Side-chain swaps in a minibinder against an MmcQ/YjbR family protein

The target was an MmcQ/YjbR family DNA-binding protein.

Target sequence: MSRELVNEICAAQPGAEWSDPWGGGHDCWKIGGKTFAVTGAVGTHVSVKTDSVEMAEFLIETGVAERAAYLHRSWVALPLDSAPDELAHRIRHSYRLVRGALPKKVQATLPSL

Starting minibinder sequence: GEYVSSDEFFEFLEIEIRSGKASLPEILKFMQIYIEFVRDINEDDDDEETEEDIKKLKKDFEKLLEIYESN

Predicted structure:
């Protein structure tokens, strides 16, 4: 199932940590203490970071993704019924963006890419 | 039926409210955690934009409270 696929992709990212801050069916994936992917309990979308506000707007305008409500405009909500390669690409890219923005001392503590 | 927000987290909370499963303390705690989550995600971004997102979140949350109170 697509939710299971998303969680498999997230779990495969070096140093990724899972949590559910709400205590009921939510999947929050972090690297170095910062979220790179989150799925709500309803399980219809995964929210991920993109390169820029412009990239996020492009993905939304072309119908690939939706606005990730309340999150910074560089984030998008990708439908879980998206193609597996699209899910993998977007999640891995978000992971690399979030990891790359961490303080260098924190990055040095993480497993190699 | 349309939900207050298309956001999955709000949709989940609205379902819990309408089914009578959510208590006011649980609703408030859920939203406190969500506000903190949004702030944490947006930490490295423009603080003004982050506060605008939080303001919108709170407005949508007020709509959920109206539903709770009318149940």
């Amino acid at each position: 199932m697509s939710r299971e696929l998303v969680n498999e992709i997230c779990a495969a990212q070096p140093g990724a940590e899972w949590s559910d801050p709400w205590g009921g069916g939510h999947d929050c994936w972090k690297i170095g203490g910062k979220t790179f992917a989150v799925t709500g309990a309803v399980g219809t979308h995964v929210s991920v970071k993109t390169d820029s506000v412009e990239m996020a707007e492009f993905l939304i305008e072309t119908g690939v993704a939706e606005r990730a409500a309340y999150l910074h405009r560089s984030w998008v909500a990708l439908p879980l019924d998206s193609a597996p390669d699209e899910l993998a690409h977007r999640i891995r890219h978000s992971y690399r963006l979030v990891r790359g923005a961490l303080p260098k001392k924190v990055q040095a503590t993480l497993p190699s890419l | 039926g349309e939900y207050v927000s298309s956001d999955e987290f709000f949709e989940f909370l609205e379902i819990e409210i309408r089914s009578g499963k959510a208590s006011l303390p649980e609703i408030l705690k859920f939203m406190q955690i969500y506000i903190e989550f949004v702030r944490d995600i947006n930490e490295d971004d423009d603080d003004e934009e982050t506060e605008e997102d939080i303001k919108k979140l709170k407005k949508d949350f007020e709509k959920l409270l109206e539903i709770y109170e009318s149940n």

Every structure and outcome here was computed, and none was measured at the bench.

In step 1, the binder carried phenylalanine 9 to serine and glutamate 43 to tyrosine, and its predicted affinity held steady. Phe9, in the first helix, had rested against the target's Trp22, His26, Val38 and Gly40. Serine instead hydrogen-bonded to His26 and the Ala41 backbone, perhaps offsetting the lost ring. Tyr43 lay against the target's Lys34, where glutamate had formed a salt bridge. The starting design remained the running best.

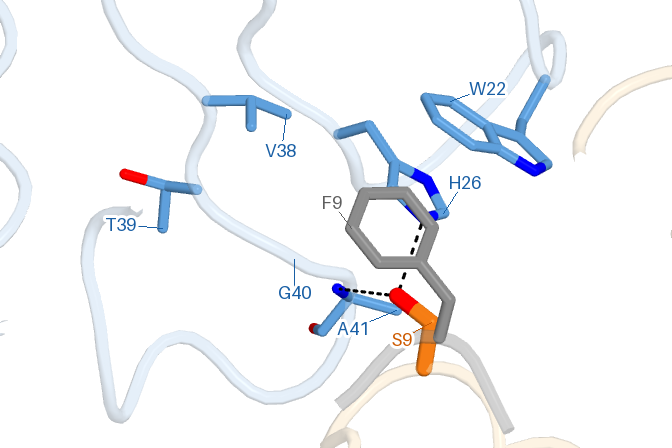
Phenylalanine 9 to serine near the target's Trp22, His26 and Ala41, with the old side chain gray, the new one orange and target residues blue. In every panel, a dashed line is a polar contact in that particular model; the text counts only contacts that most of the models share.

Following glutamine 32 to glutamate and aspartate 45 to tyrosine in step 2, the target was predicted to be bound better than by the running best. Position 32 made no steady contact in either form. Asp45, in the loop after the second helix, had touched only the target's His72, whereas tyrosine also reached Lys49 and hydrogen-bonded to Ser74 and Trp75. A large ring with a polar tip plausibly suited this mixed patch, though its effect was not isolated. Both swaps were carried forward.

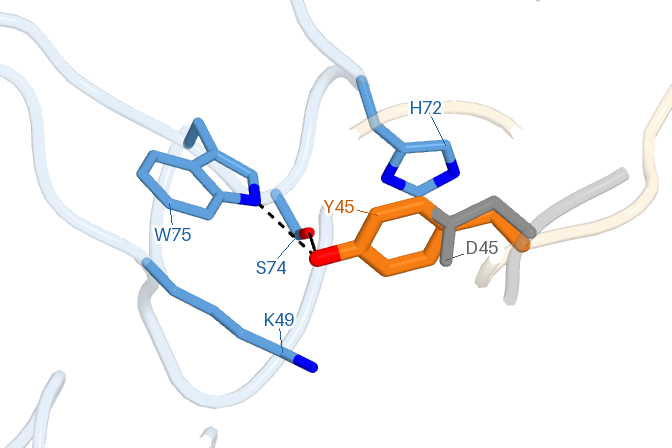
Aspartate 45 to tyrosine among the target's Lys49, His72, Ser74 and Trp75.

In step 3, the binder with isoleucine 33 to methionine, glutamate 49 to aspartate and aspartate 53 to tyrosine showed a loss of predicted affinity against the running best. Met33 stayed against the target's Pro21 and Trp22. In the third helix, the shorter Asp49 lost the salt bridge to the target's Arg73, although the binder's Glu48 picked one up. Tyr53 spread across the target's Tyr70, Leu71 and His72 but gave up the bridge to Arg67, possibly a poor trade. The swaps were dropped.

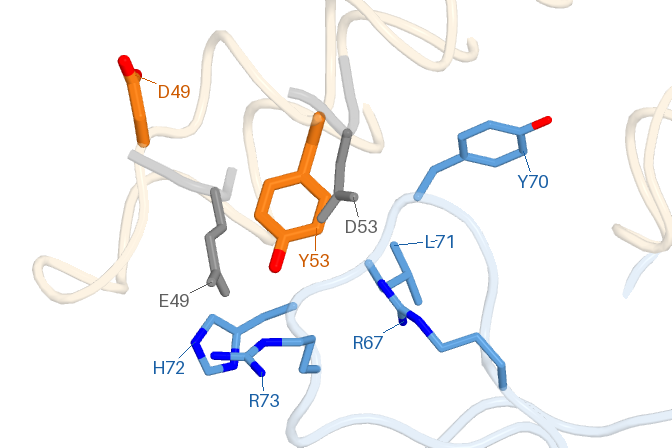
Aspartate 53 to tyrosine and glutamate 49 to aspartate near the target's Arg67, Tyr70 and Arg73.

Once glutamate 8 to alanine, phenylalanine 37 to tryptophan and tyrosine 45 to aspartate were in the sequence at step 4, predicted affinity was lower. Glu8 had hydrogen-bonded to the target's backbone from Val42 to His45, where a carboxylate can accept bonds from exposed amides. Alanine merely touched Gly40. Trp37 added contact with the target's Leu71 and a hydrogen bond to Thr35, while Asp45 exchanged the tyrosine's bonds for a salt bridge to the target's Lys49. Losing Glu8 was a likely cost, and nothing was kept.

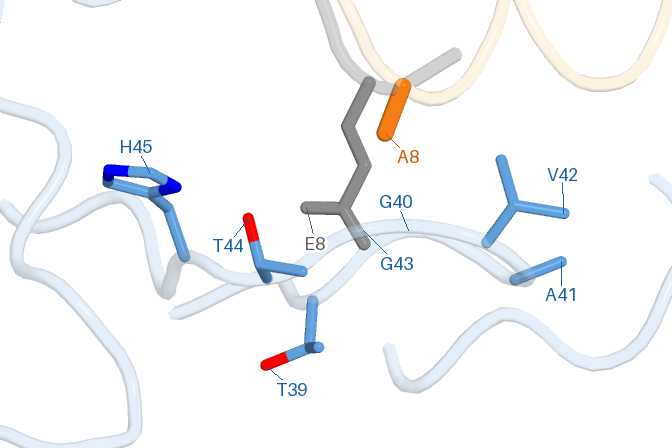
Glutamate 8 to alanine beside the target's Gly40, Val42, Gly43, Thr44 and His45.

In step 5, glutamate 11 to glutamine and isoleucine 41 to valine left the binder's modelled hold on the target as it was. Neither residue at position 11 made steady contact. Valine, in the second helix, lost the target's Thr35 but still met Leu71 and Trp75, so a smaller branched side chain appeared sufficient there. The running best stood.

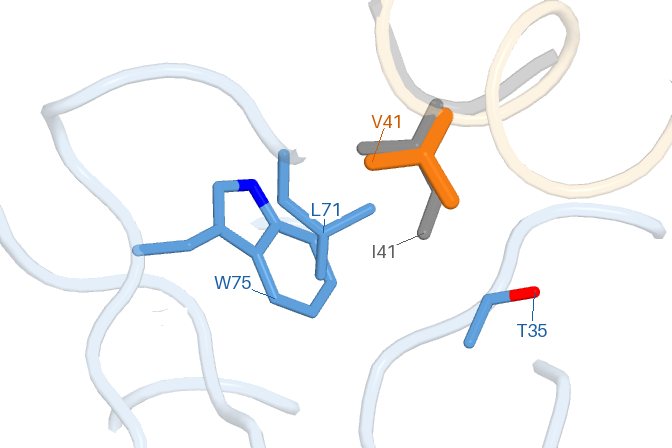
Isoleucine 41 to valine near the target's Thr35, Leu71 and Trp75.

The step 6 variant, with glutamate 8 to tyrosine, phenylalanine 37 to methionine and aspartate 40 to glutamate, was a weaker predicted binder than the running best. Tyr8 only grazed the target's Val42 and Thr44, reproducing none of the glutamate's hydrogen bonds. Met37 kept the target's Trp22 and Val38 but lost Thr35. Glu40 hydrogen-bonded to that threonine, while the salt bridge to the target's Lys34 disappeared. Bulk seemed no substitute for a carboxylate at position 8, and the variant was set aside.

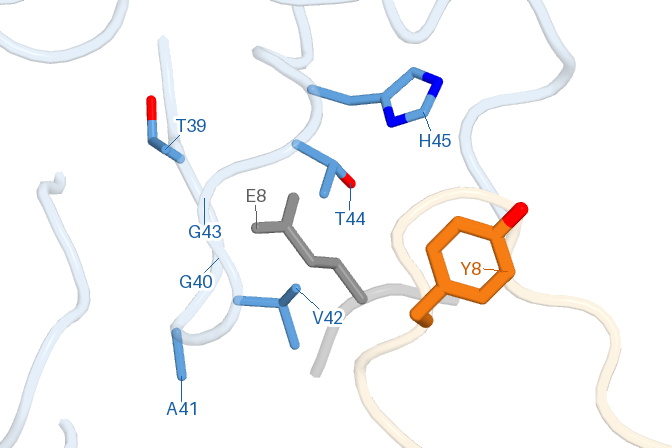
Glutamate 8 to tyrosine beside the target's Val42, Gly43 and Thr44.

When the binder carried glutamate 8 to asparagine and aspartate 53 to phenylalanine in step 7, its predicted affinity fell. Asparagine, shorter and neutral, retained a backbone hydrogen bond only to the target's Thr44. Phe53 covered the target's Tyr70, Leu71 and His72 but could not pair with Arg67. The binder's Ser5 and Asp7 also lost touch with Tyr70. Either missing carboxylate could have been responsible, and neither swap was retained.

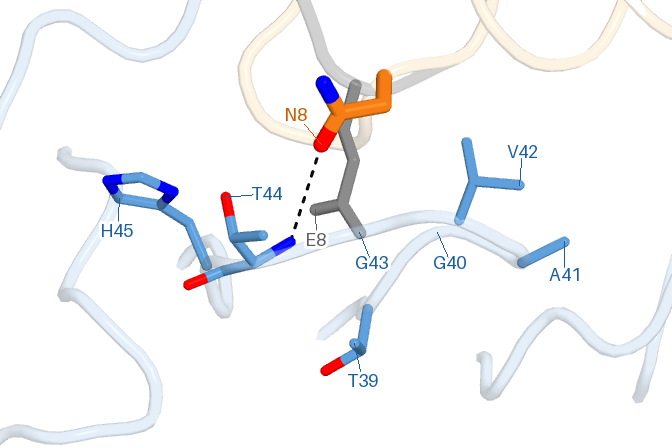
Glutamate 8 to asparagine beside the target's Val42, Gly43, Thr44 and His45.

Following aspartate 7 to asparagine, phenylalanine 10 to leucine and isoleucine 41 to valine in step 8, the target was predicted to be bound better than by the running best. Asn7, just before the first helix, lost the target's Ala69 but stayed against Tyr70, as did Leu10. Val41 again kept the target's Leu71 and Trp75 and lost Thr35, and the binder's Phe9 gained the target's Thr39. These contacts did not explain the improvement. Since the valine had been part of the neutral step 5, the other swaps or the combination may have mattered more. All three entered the running best.

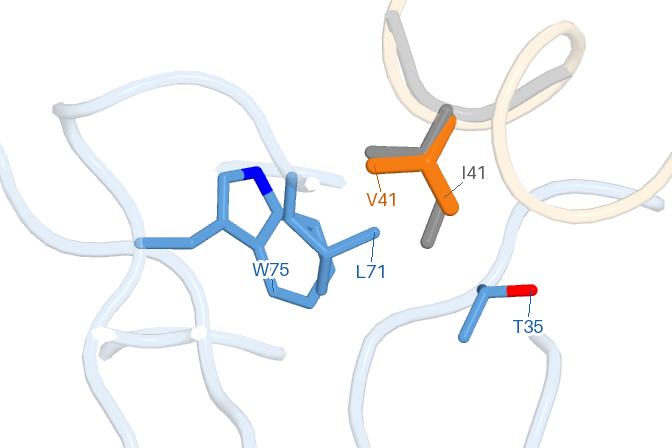
Isoleucine 41 to valine with the target's Thr35, Leu71 and Trp75.

In comparison to the running best, the step 9 binder carrying glutamate 11 to asparagine and tyrosine 45 to glutamine showed essentially no change in predicted affinity. Asn11 lost a contact that glutamate now made with the target's Val42. Gln45 still touched the target's His72 but lacked the tyrosine's hydrogen bonds to Lys49, Ser74 and Trp75. Those bonds therefore looked dispensable in this background, which cautioned against crediting them for step 2. Neither swap was adopted.

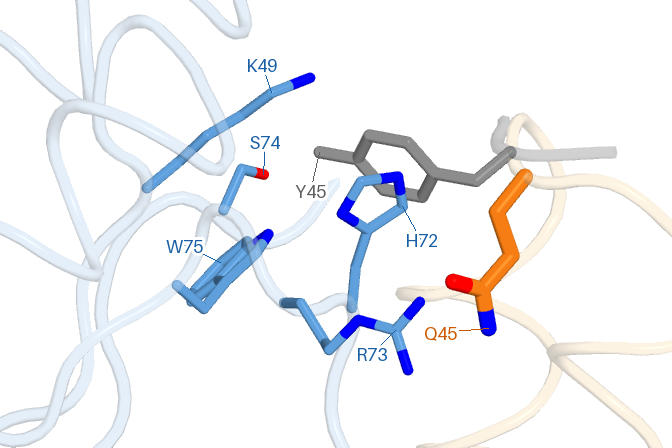
Tyrosine 45 to glutamine near the target's Lys49, His72, Ser74 and Trp75.

Once phenylalanine 9 to tyrosine and phenylalanine 37 to tyrosine were in place at step 10, predicted affinity was far lower. Tyr9 lost the target's Trp22 and Thr39, and Tyr37 lost Thr35 while gaining Leu71. The binder's Phe12 also came away from the target's His26 and Ala41. Each swap added only a hydroxyl, but neither hydroxyl found a hydrogen bond on the target. Crowding or burying a polar group against this largely hydrophobic surface may have been costly. Both phenylalanines stayed.

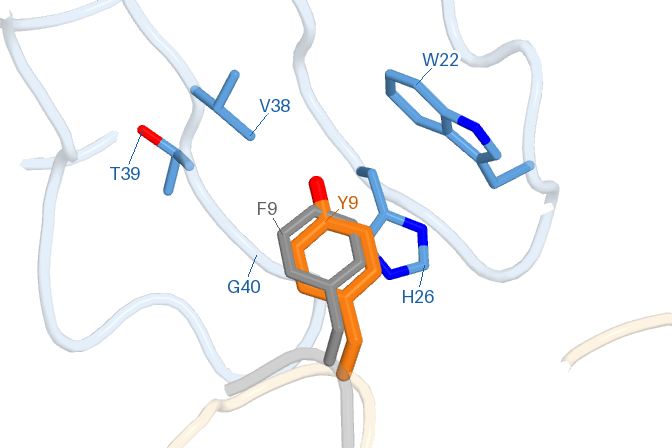
Phenylalanine 9 to tyrosine near the target's Trp22, His26, Val38 and Thr39.

In step 11, glutamate 49 to aspartate and lysine 56 to proline left the predicted hold about as it was. Asp49 no longer reached the target's Arg73, and Pro56 only brushed the target's Tyr70, against which lysine had lain. Proline usually disrupts a helix, yet no penalty was apparent. The tolerated loss of the Arg73 bridge suggested that the other swaps mattered more in step 3. The running best was unchanged.

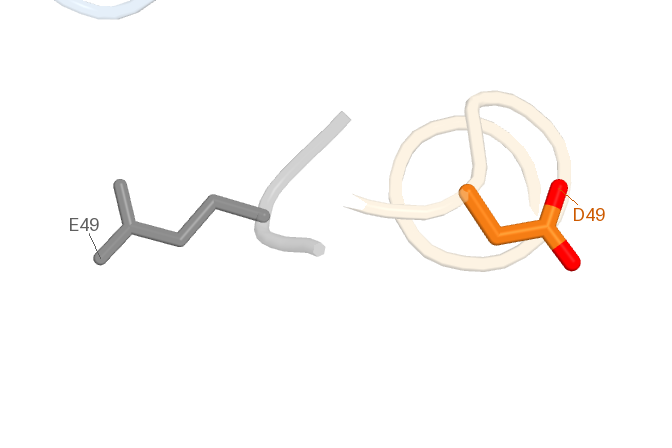
Glutamate 49 to aspartate, with the old binder laid onto the new pose and no target residue close enough to draw.

The step 12 variant, with valine 4 to isoleucine, isoleucine 33 to glutamate and aspartate 53 to asparagine, was predicted to be a weaker binder than the running best. Position 4 had no steady contact either way. Glu33 scarcely met the target's Pro21 and Trp22, nonpolar rings better matched by isoleucine. Asn53 hydrogen-bonded to the backbone of the target's Tyr70 and Leu71 but lost the Arg67 salt bridge. Either the added charge or the removed one could have hurt, and the swaps were discarded.

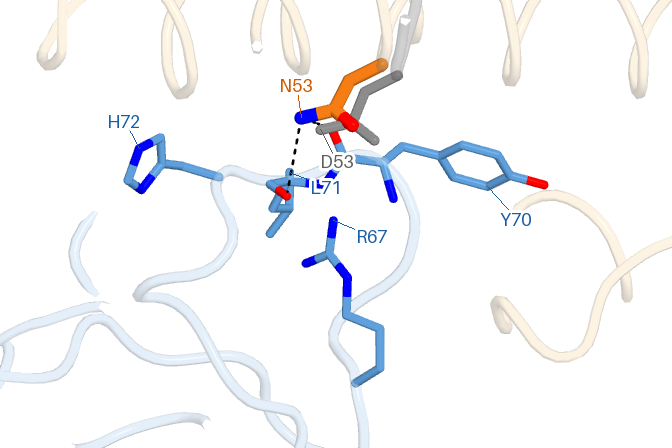
Aspartate 53 to asparagine near the target's Arg67, Tyr70 and Leu71.

With phenylalanine 12 to tyrosine, phenylalanine 37 to leucine and leucine 57 to tryptophan in step 13, the binder's predicted affinity fell sharply. Each position kept its target partners: His26 and Ala41 for Tyr12, Trp22, Thr35 and Val38 for Leu37, and Tyr70 for Trp57. The contacts thus offered no explanation. Leucine may have filled its site less well than a flat ring, or the larger residues may have strained the fit. None was kept.

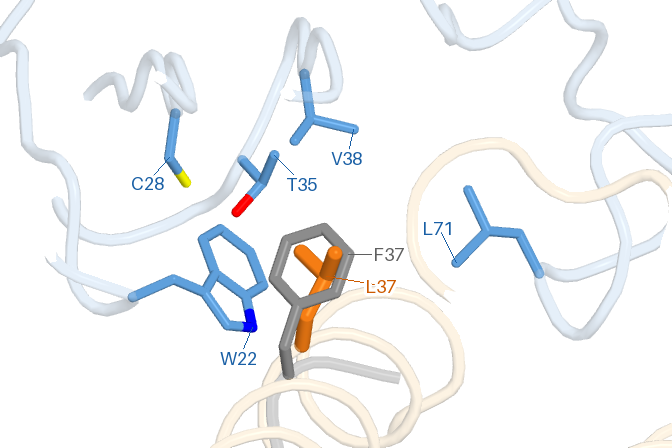
Phenylalanine 37 to leucine among the target's Trp22, Thr35 and Val38.

Following phenylalanine 9 to serine, isoleucine 33 to phenylalanine and leucine 57 to phenylalanine in step 14, the target was predicted to be bound far worse than by the running best. Ser9 was left with just a hydrogen bond to the target's His26. Phe33 kept the target's Trp22 but lost Pro21, and Phe57 remained against Tyr70. Serine had been tolerated in step 1, so the added rings, or their combination with it in this background, were the likelier cause. The variant was dropped.

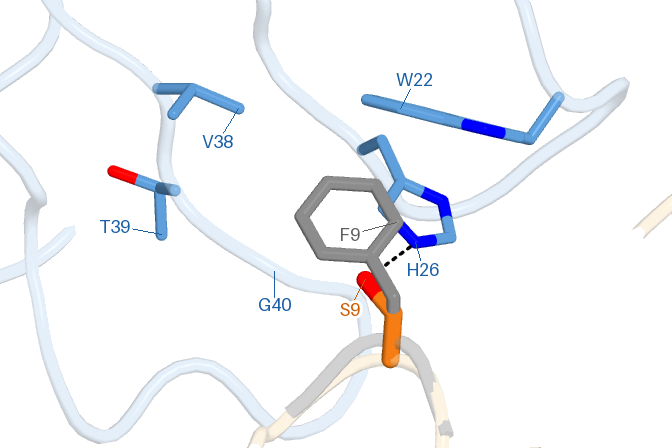
Phenylalanine 9 to serine near the target's Trp22, His26 and Val38.

Relative to the running best, the step 15 binder carrying aspartate 44 to serine and leucine 57 to phenylalanine showed a loss of predicted affinity. Ser44, in the loop after the second helix, gave up a salt bridge to the target's Lys34. Phe57 met the target's Tyr70, as leucine had. That bridge had also vanished in the neutral step 9, which pointed tentatively to the ring at position 57. Neither swap went forward.

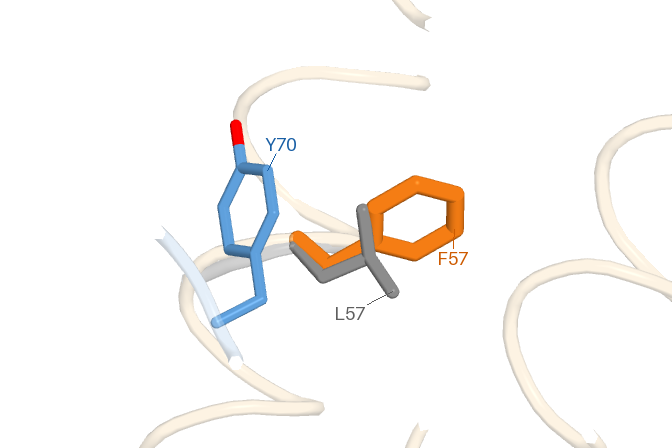
Leucine 57 to phenylalanine beside the target's Tyr70.

Once glutamate 8 to alanine, phenylalanine 30 to leucine and lysine 56 to glutamate were introduced in step 16, predicted affinity was lower. Leu30 stayed on the target's Trp22 and Glu56 on Tyr70. Ala8 lost the hydrogen bonds to the target's Gly40, Thr44 and His45, and the neighbouring binder residue Phe9 lost the target's His26, Val38 and Thr39. As in step 4, this suggested that Glu8 helped seat the first helix. The running best stood.

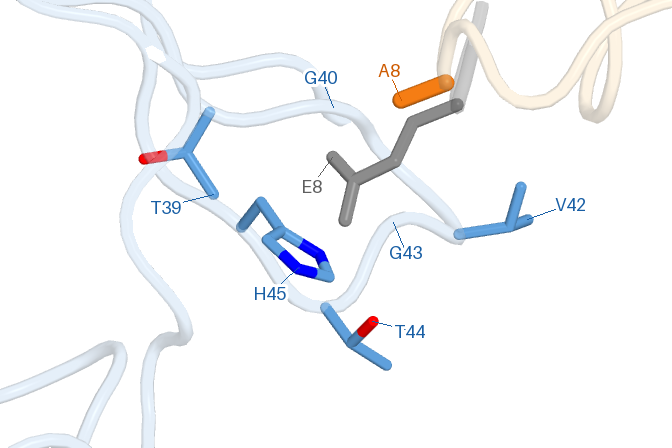
Glutamate 8 to alanine near the target's Gly40, Thr44 and His45.

In step 17, aspartate 53 to leucine and lysine 56 to tyrosine left the modelled hold looser than that of the running best. Leu53 lay against the target's Tyr70 and Leu71 without the Arg67 salt bridge, and Tyr56 made only glancing contact with Tyr70. Extra nonpolar contact again seemed unable to replace the charge pair, so both swaps were left out.

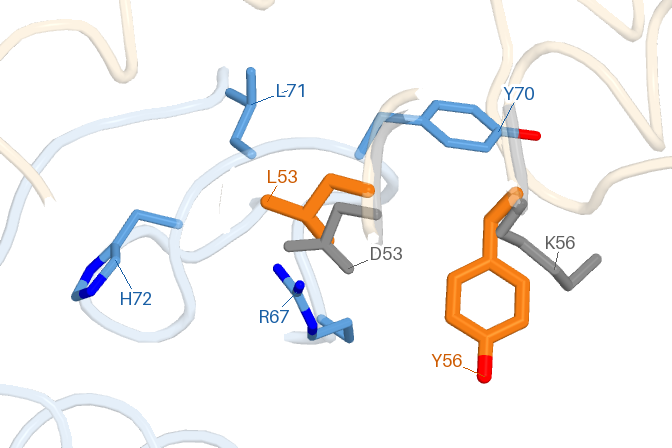
Aspartate 53 to leucine and lysine 56 to tyrosine near the target's Arg67, Tyr70 and Leu71.

The best design overall came from step 8 and carried Asn7, Leu10, Glu32, Val41 and Tyr45. It was predicted to bind far better than the starting design, with a confidently modelled interface.

Final sequence: GEYVSSNEFLEFLEIEIRSGKASLPEILKFMEIYIEFVRDVNEDYDDEETEEDIKKLKKDFEKLLEIYESN

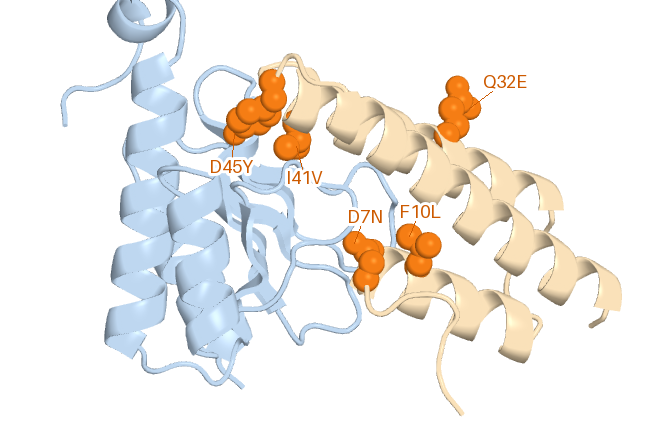
The whole final complex, with the target pale blue, the binder pale orange and side chains that differ from the start as orange spheres.

The predictions favored a binder with a hydrophobic centre and well-placed carboxylates, although swaps always came in groups and each preference remained an inference. Glu8 supplied hydrogen bonds to the target's backbone between Gly40 and His45, and Asp53 paired with the target's Arg67. Every step that replaced either lowered predicted affinity. Around the target's Trp22, the favored binder residues were phenylalanine at 37 and isoleucine at 33, supported by Phe9 and Phe30, though serine at 9 was tolerated once. The target's Tyr70 was well served by the binder's Leu10 and Leu57, with Ser5 and Asp60 providing hydrogen bonds, and valine at 41 sufficed against the target's Leu71 and Trp75.

Binder positions 11, 43, 45 and 49 appeared more forgiving. The predictions argued against neutral residues at 8 or 53, tyrosines at 9 and 37 together, any of the tested replacements at 33 or 37, and aromatic rings at 57.